A protein surface that mixes charged side chains with small nonpolar patches poses a double problem: a binder must cover the hydrocarbon while supplying partners for the polar groups it takes out of water. Here that surface is a stretch of helices and loops on molybdenum cofactor cytidylyltransferase from an unclassified Arenibacter, and the binder is an antibody Fv. All structures and all shifts in binding described here come from computation, and no experiment has checked them.

Target: MPKDLHVAILIMAAGTSSRMKAIKQLLPWGDSTLMGNALNNARYSKATKVLTVLGAYQEEIQQATDFRHCETIYNPDWKMGLGNSIACGTKHLLGQDQVYGGIMVMLTDQPLIDDQYLNTLIDNFSNSQHSIVATKYVDRVGVPAIFGKIHFKALMELNSDHGAREIIKTHPNDVMGIAADGKELDIDTLEEYERVKKSNQ

Starting Fv: VH: QVQLKQSGPGLVQPSQSLSITCTVSGFSLTDKVVHWVRQSPGKGLEWLGVILEDGEKYYNTPFTSRLSINKDNSKSQVFFKMNSLQSNDTAIYYCARPLFTAFSPFAYWGQGTLVTVSA VL: DILLTQSPVILSVSPGERVSFSCRASQSIFPPLHWYQQRTNGSPRLLIKYASKLQSGIPSRFSGSGSGTDFTLSINSVESEDIADYYCQQQSSSPATFGAGTKLELK

Modelled complex:
Amino acid sequence: MPKDLHVAILIMAAGTSSRMKAIKQLLPWGDSTLMGNALNNARYSKATKVLTVLGAYQEEIQQATDFRHCETIYNPDWKMGLGNSIACGTKHLLGQDQVYGGIMVMLTDQPLIDDQYLNTLIDNFSNSQHSIVATKYVDRVGVPAIFGKIHFKALMELNSDHGAREIIKTHPNDVMGIAADGKELDIDTLEEYERVKKSNQ
Amino acid sequence: QVQLKQSGPGLVQPSQSLSITCTVSGFSLTDKVVHWVRQSPGKGLEWLGVILEDGEKYYNTPFTSRLSINKDNSKSQVFFKMNSLQSNDTAIYYCARPLFTAFSPFAYWGQGTLVTVSA
Amino acid sequence: DILLTQSPVILSVSPGERVSFSCRASQSIFPPLHWYQQRTNGSPRLLIKYASKLQSGIPSRFSGSGSGTDFTLSINSVESEDIADYYCQQQSSSPATFGAGTKLELK
Repeated sequence: MPKDLHVAILIMAAGTSSRMKAIKQLLPWGDSTLMGNALNNARYSKATKVLTVLGAYQEEIQQATDFRHCETIYNPDWKMGLGNSIACGTKHLLGQDQVYGGIMVMLTDQPLIDDQYLNTLIDNFSNSQHSIVATKYVDRVGVPAIFGKIHFKALMELNSDHGAREIIKTHPNDVMGIAADGKELDIDTLEEYERVKKSNQ
Repeated sequence: QVQLKQSGPGLVQPSQSLSITCTVSGFSLTDKVVHWVRQSPGKGLEWLGVILEDGEKYYNTPFTSRLSINKDNSKSQVFFKMNSLQSNDTAIYYCARPLFTAFSPFAYWGQGTLVTVSA
Repeated sequence: DILLTQSPVILSVSPGERVSFSCRASQSIFPPLHWYQQRTNGSPRLLIKYASKLQSGIPSRFSGSGSGTDFTLSINSVESEDIADYYCQQQSSSPATFGAGTKLELK
């Protein structure tokens, strides 16, 4: 019998955005920002916990964002890269009394990812034998992705600029890929941001 | 106490260069950045450029060919140089430190340096 | 570049009156919209950050509001020391840009 699972979401917002010459997390999106959009989608998903990991722009993001309904932490070692920030957030979640069956890692720079898609990942994770449910890209799988308990130690031990992709690569038989139908599109440049904003408006 | 002190006022002949030194105290240039902003009668407040903590530089597009910003972390000094001045470059030039990072509002300002380019 | 249009150019008021300053952006920029005060012969002074957050040391008679493209700075009871020019500034997109300002003067 499948067991009831508590899934926590880590929203990764600790990195710099040097190529954009702006704080990517605070770029406008609809009536909000990329950060606020990610928060809203995570908040209204089936996840039982949402934690945002802050870093390079901690103060600016805190000043500009309504976090009254979402816990935040600051990773002082954010310069060590995305993996270190995932480890920081994972350690914080696992230090709490709530027991989680899975941890979802998501970013702020994929603004087309909505609560409906996050729920598809959670439902597939709950109903599947796979220990990882990840988003399918053209040539790989990646975030948003849910990691089961057997991977929590590996998440806590990440300490490089590589994300959770190494865990996915070393467990190919444990990964279920989910098609996002273009929602996985990420923003790395101002030109990409403007193009995605126009096409979605 | 955060302070930014600028070198004094200047009269500059057309086509000559402008140099201003911003000496900072109360913070380290390895931790915080300094921006340059000018205020002119014709265009008001204009952002000119910034030197980041790691020494990377960003200049506003109209100024890229004639602007040079450098710093000396050990002396707590930021150096502003602009070449080929014209009469419409007459302005008050400010150095300013943002509140947190390069992308926050400008909380601390130098006293300003009045630069007059003679006609 | 993002254009910020401030209106009116000049506000003339009596002491104790409530005043509002308008800033309109050429595209959505909430939340990195900031307000500065500049007194005669002074440097700009940060008043309001992120549209509505009061900077430390600024009197509570100042407030900010707005989102998207329309922003307002308000003084609920003008004092003589508030005679200054007021500027909005955006940092949503590089380069940072400023409005042309609104002058506050006493009648």

Binder residues are marked HC (heavy chain) or LC (light chain), and unmarked residues belong to the target. Numbering runs sequentially along each chain.

At the outset, CDR-H3 reaches across the site, with HC F100 against E59, E60 and Q63, HC T101 and HC S104 hydrogen-bonded to E60, and HC F103 over K21, A22, I23 and Y57. HC Y58 and LC S94 flank K21, while LC P31, LC Y50 and LC K53 meet the area around T33, Q63 and A64. Each trial is compared with the parent sequence, meaning the best design up to that point.

In trial 1, LC S93->I is expected to enhance affinity. The serine, in CDR-L3, only grazes target L190, whereas isoleucine rests against it. Pairing two aliphatic side chains plausibly buries more nonpolar surface. LC K53 also gains contact with Q63, although HC S104 loses its hydrogen bond to E60. The mutation enters the parent sequence.

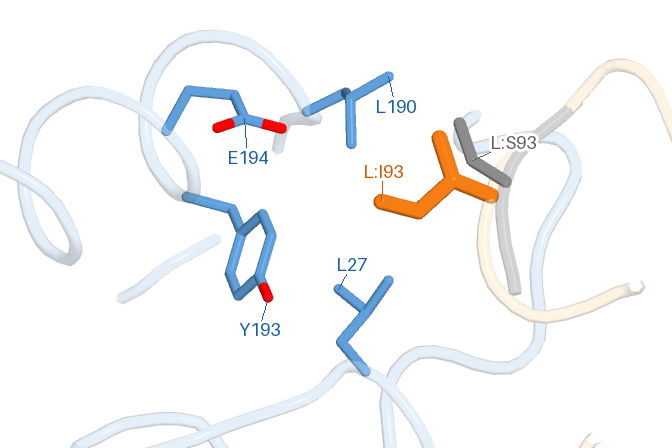
LC S93->I beside target L27, L190, Y193 and E194, with the old side chain gray, the new one orange and target residues blue. Dashes in these pictures mark polar contacts in a single prediction; the text counts only contacts that most of the models share.

Trial 2 combines HC F100->W, LC F30->H and LC P31->I, and is predicted to boost binding. Tryptophan meets the same E59, E60 and Q63 as phenylalanine, but offers their methylene groups a broader ring. In CDR-L1, histidine settles against S32 and T33, which the old ring only brushed, while isoleucine keeps A64 and gives up T33. The hydrogen bond from HC S104 to E60 returns. All three mutations carry forward, their individual shares unknown.

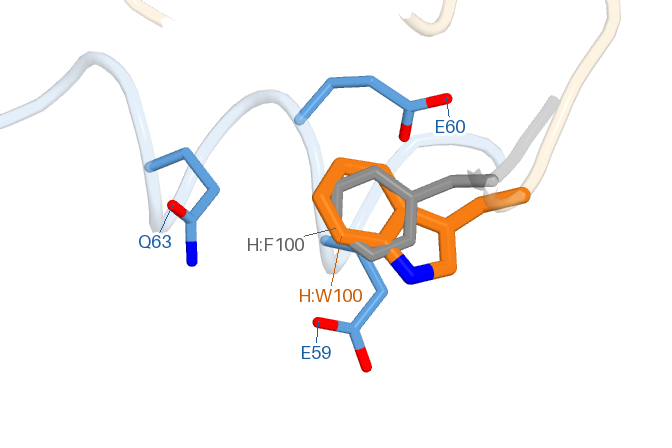
HC F100->W with target E59, E60 and Q63.

HC T101->R, in trial 3, is expected to reduce affinity. Threonine hydrogen-bonds to E60 through both backbone and side chain. Arginine keeps the backbone bond but stretches toward A56 and W78, bonding to the A56 backbone, and HC S104 also loses its bond to E60. The new contacts apparently cannot repay the loss of short hydroxyl partners for the carboxylate. Threonine stays.

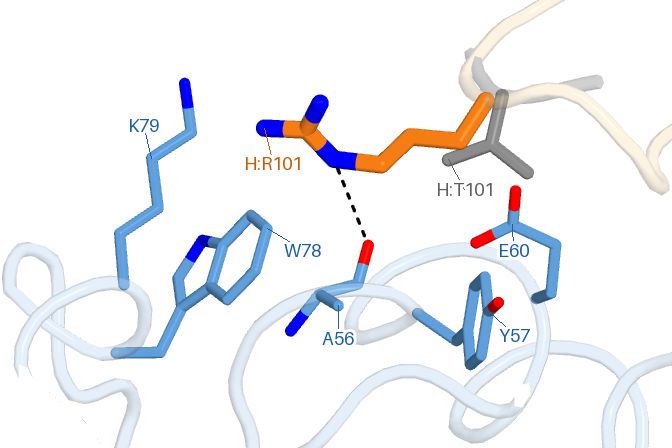
HC T101->R among target A56, Y57, E60, W78 and K79.

Trial 4 introduces HC S104->N, which is predicted to diminish binding. Asparagine still hydrogen-bonds to E60 and lies more closely against it, and LC Q27 gains a bond to K197. These contacts do not explain the decline, though the larger amide may fit less comfortably. The parent sequence keeps its serine.

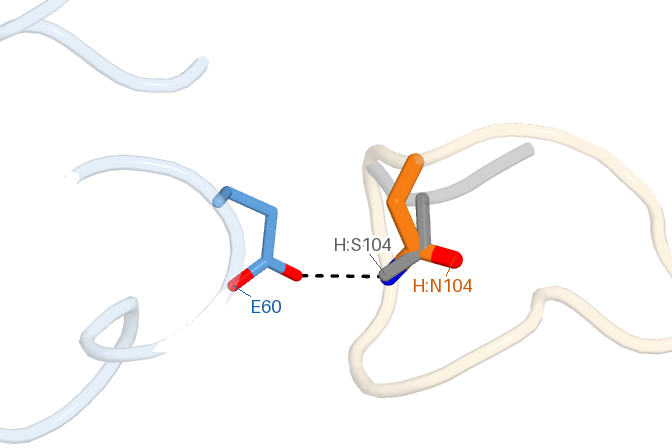
HC S104->N next to target E60.

Trial 5 pairs HC T101->P with LC S92->G, and affinity is expected to be greatly reduced. No reliable bound arrangement emerges, so we can reason only from the parent sequence. Proline has neither threonine's hydroxyl nor a backbone NH to offer E60. Glycine removes a side chain that made only glancing contacts, but may loosen CDR-L3. The proline is the likelier cause, and both are discarded.

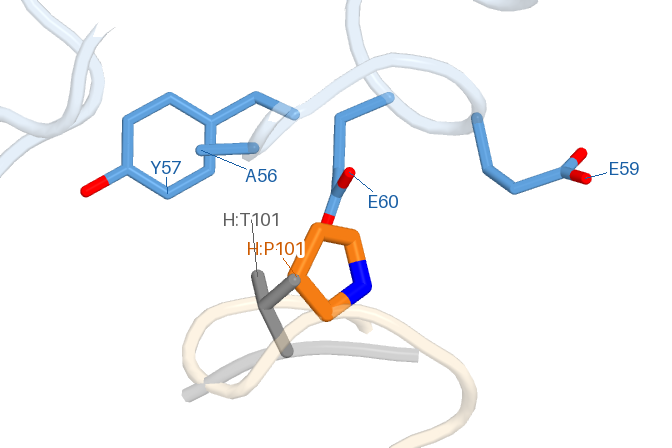
HC T101->P laid onto the earlier design's pose, with target A56, Y57, E59 and E60.

With LC H30->F and LC I93->K, trial 6 is predicted to diminish binding. Phenylalanine keeps S32 and T33 and adds D31. Lysine forms a salt bridge with E194, where the isoleucine by now only skims L27, L190 and E194. The contacts alone would suggest a gain, but an exposed salt bridge often barely repays the cost of shedding water, and phenylalanine lacks histidine's polar atoms. Neither mutation is kept.

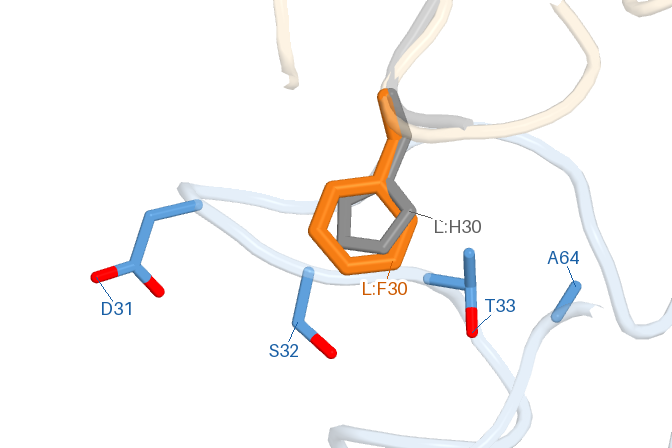
LC H30->F near target D31, S32, T33 and A64.

Trial 7 makes the single mutation HC W100->N and is expected to reduce affinity. Where the indole lies across E59, E60 and Q63, asparagine hardly reaches the glutamates, and LC Y50 loses contact with A64 as well. Even this polar patch seems better served by a broad ring than by a small polar group, so tryptophan remains.

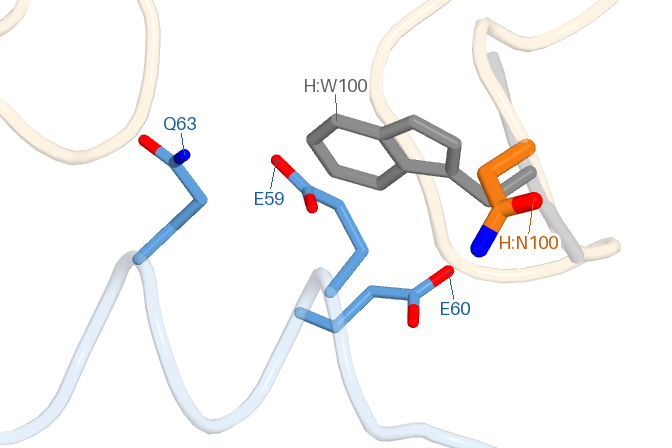
HC W100->N facing target E59, E60 and Q63.

In trial 8, LC P32->G and LC S92->L together are predicted to boost binding. Leucine nestles against L26 and P28, a nonpolar patch that serine scarcely reached. Neighbors join in, with LC S28 and LC H30 meeting P28 and LC I93 meeting L27. LC position 32 has no lasting target contact before or after, so any contribution from glycine is probably through the shape of CDR-L1. Both join the parent sequence.

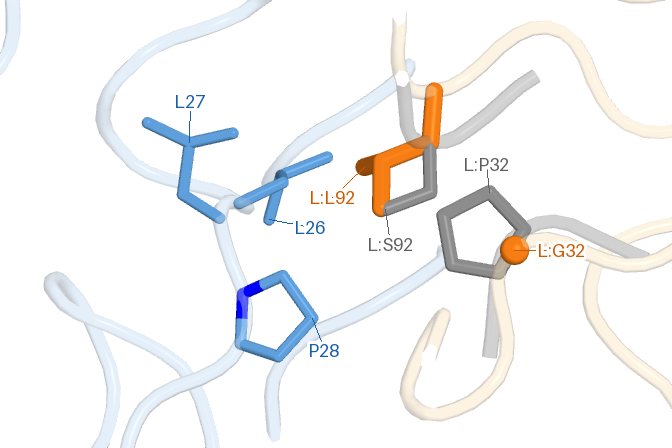
LC S92->L and LC P32->G with target L26, L27 and P28.

Trial 9 brings HC F103->N, LC L92->R and LC I93->D, and is predicted to diminish binding sharply. The complex can no longer be modelled with confidence. In the parent sequence, these side chains cover K21 to I23, Y57 and L26 to P28. Making all three polar or charged presumably strips away much of the hydrophobic contact, though no one mutation can be blamed. None is retained.

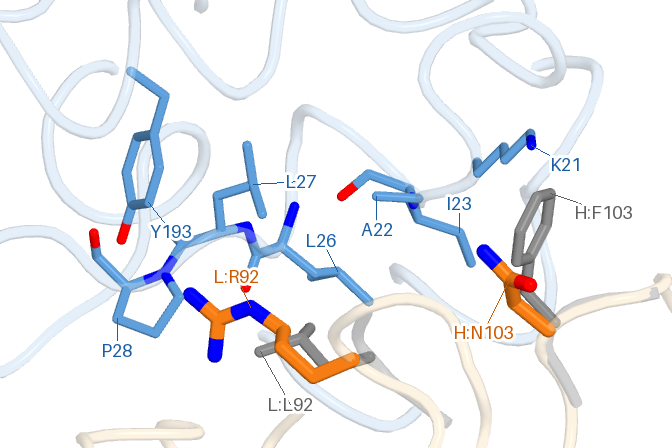
LC L92->R and HC F103->N laid onto the earlier design's pose, with target K21, A22, I23, L26, L27, P28 and Y193.

A large reduction in affinity is expected from LC Y50->N with LC I93->F in trial 10. The CDR-L2 tyrosine spans E60, Q63 and A64, while asparagine makes only faint contact with the latter two. Phenylalanine extends from L27 to P28, L190 and Y193, yet the hydrogen bonds from HC S104 to E60 and from LC K53 to Q63 disappear. Losing the tyrosine may cost more than the new ring earns, or that ring may displace the binder. The parent sequence stands.

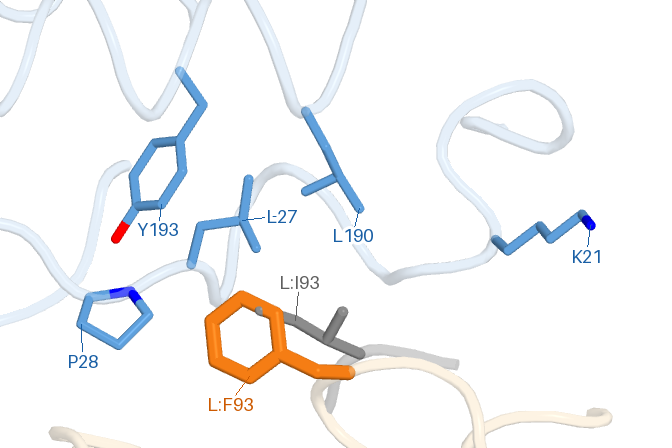
LC I93->F among target K21, L27, P28, L190 and Y193.

Trial 11 combines HC F103->G, HC S104->Y and LC Y50->F, and is predicted to diminish binding severely. No dependable pose is found. Glycine removes the ring over I23 and Y57, tyrosine puts bulk where a small serine met E60, and phenylalanine deletes a hydroxyl. The mildest of these, LC Y50->F, cannot be judged in such company, and all are dropped.

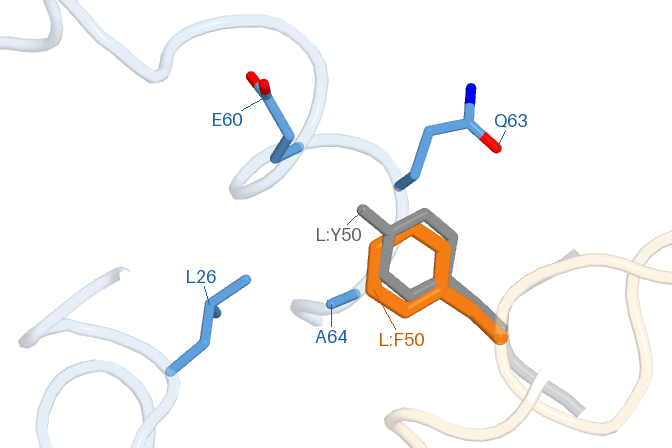
LC Y50->F beside target L26, E60, Q63 and A64.

For HC Y58->L, LC K53->R and LC S94->A in trial 12, predicted affinity is essentially unchanged. Leucine, in CDR-H2, still rests on K21. Arginine preserves the bond to the Q63 backbone and adds contact with that residue. Alanine retains the backbone-to-backbone bond with K21, which needs no particular side chain. LC H30 does lose its P28 contact and its bond to the D31 backbone. These positions appear tolerant, although opposing effects could cancel, and the parent sequence is left as it is.

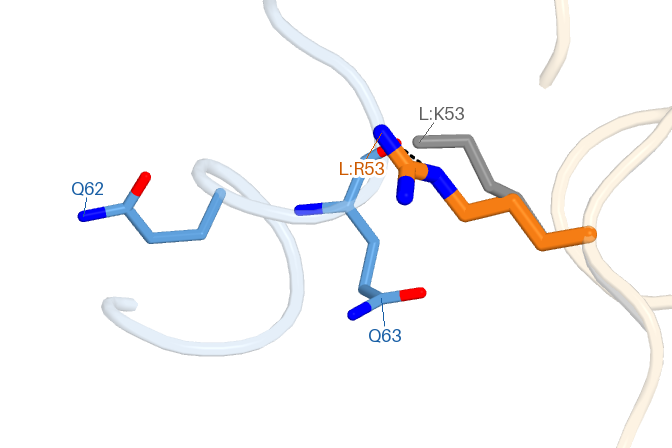
LC K53->R with target Q62 and Q63.

HC S104->R, alone in trial 13, is expected to reduce affinity drastically. Arginine might seem a natural partner for E60, but no credible complex results. Since asparagine is also unfavorable here, the simplest inference is that the space beside E60 suits only a small side chain. Serine is retained.

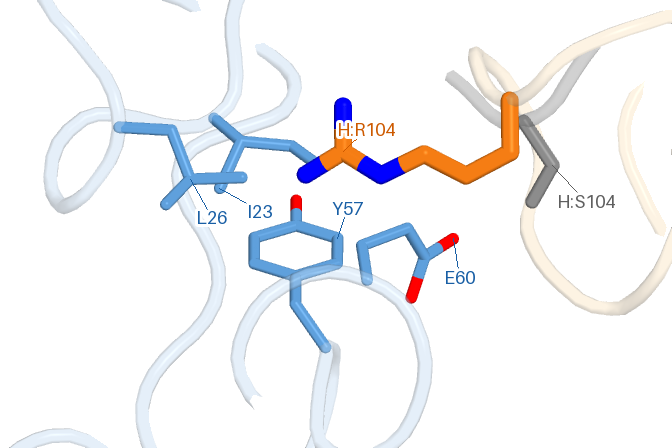
HC S104->R laid onto the earlier design's pose, with target I23, L26, Y57 and E60.

Trial 14 couples HC S104->D with LC K53->V, and binding is predicted to be strongly diminished. Again the binder cannot be placed reliably. Aspartate would set a negative charge beside E60 in place of a hydrogen-bond donor, and valine cannot make lysine's bond to the Q63 backbone. Either could contribute, and neither carries forward.

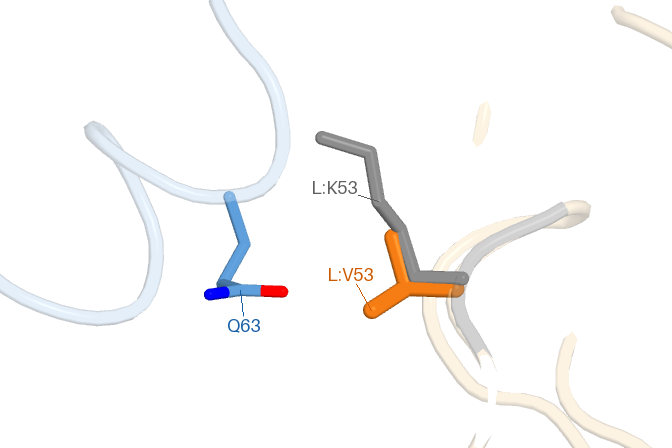
LC K53->V laid onto the earlier design's pose, near target Q63.

In trial 15, HC W100->F and LC I31->P restore two starting residues and are expected to reduce affinity. Phenylalanine meets the same residues as tryptophan, proline regains T33, and LC K49 gains a bond to Q63. However, LC H30 loses P28, S32 and its bond to the D31 backbone. The smaller ring or a reshaped CDR-L1 may be responsible, and the parent sequence is kept.

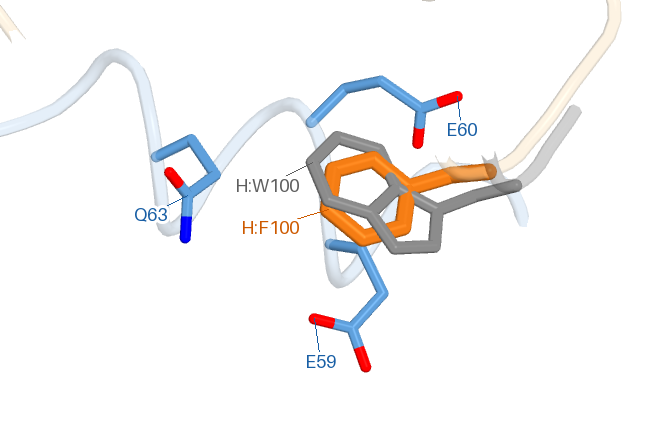
HC W100->F against target E59, E60 and Q63.

The best design overall is that of trial 8, which carries HC F100->W and LC F30->H, P31->I, P32->G, S92->L and S93->I. Its interface is modelled with confidence, and it is expected to enhance affinity greatly over the starting Fv.

Final Fv: VH: QVQLKQSGPGLVQPSQSLSITCTVSGFSLTDKVVHWVRQSPGKGLEWLGVILEDGEKYYNTPFTSRLSINKDNSKSQVFFKMNSLQSNDTAIYYCARPLWTAFSPFAYWGQGTLVTVSA VL: DILLTQSPVILSVSPGERVSFSCRASQSIHIGLHWYQQRTNGSPRLLIKYASKLQSGIPSRFSGSGSGTDFTLSINSVESEDIADYYCQQQLISPATFGAGTKLELK

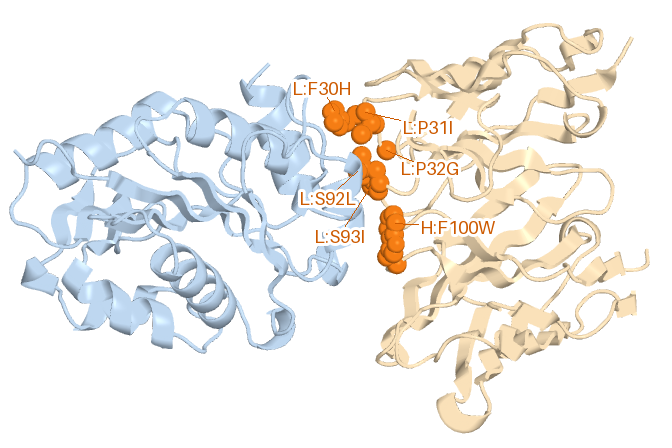
The whole final complex, with the target pale blue, the binder pale orange and side chains that differ from the start as orange spheres.

For this target, the predictions favor small hydroxyl side chains at HC 101 and HC 104 to hydrogen-bond with E60, surrounded by rings: tryptophan at HC 100 over E59, E60 and Q63 and, on evidence from combined mutations, phenylalanine at HC 103 and tyrosine at LC 50. They also favor aliphatic residues at LC 92 and LC 93 toward L26 to P28, in designs where LC H30 meets the loop from D31 to T33, alongside LC I31 and LC G32. HC 58, LC 53 and LC 94 appear to accept substitutions that preserve their contacts. The predictions argue against enlarging or charging the residues that bond to E60, replacing the rings with small side chains, and trading nonpolar contact for charge in CDR-L3.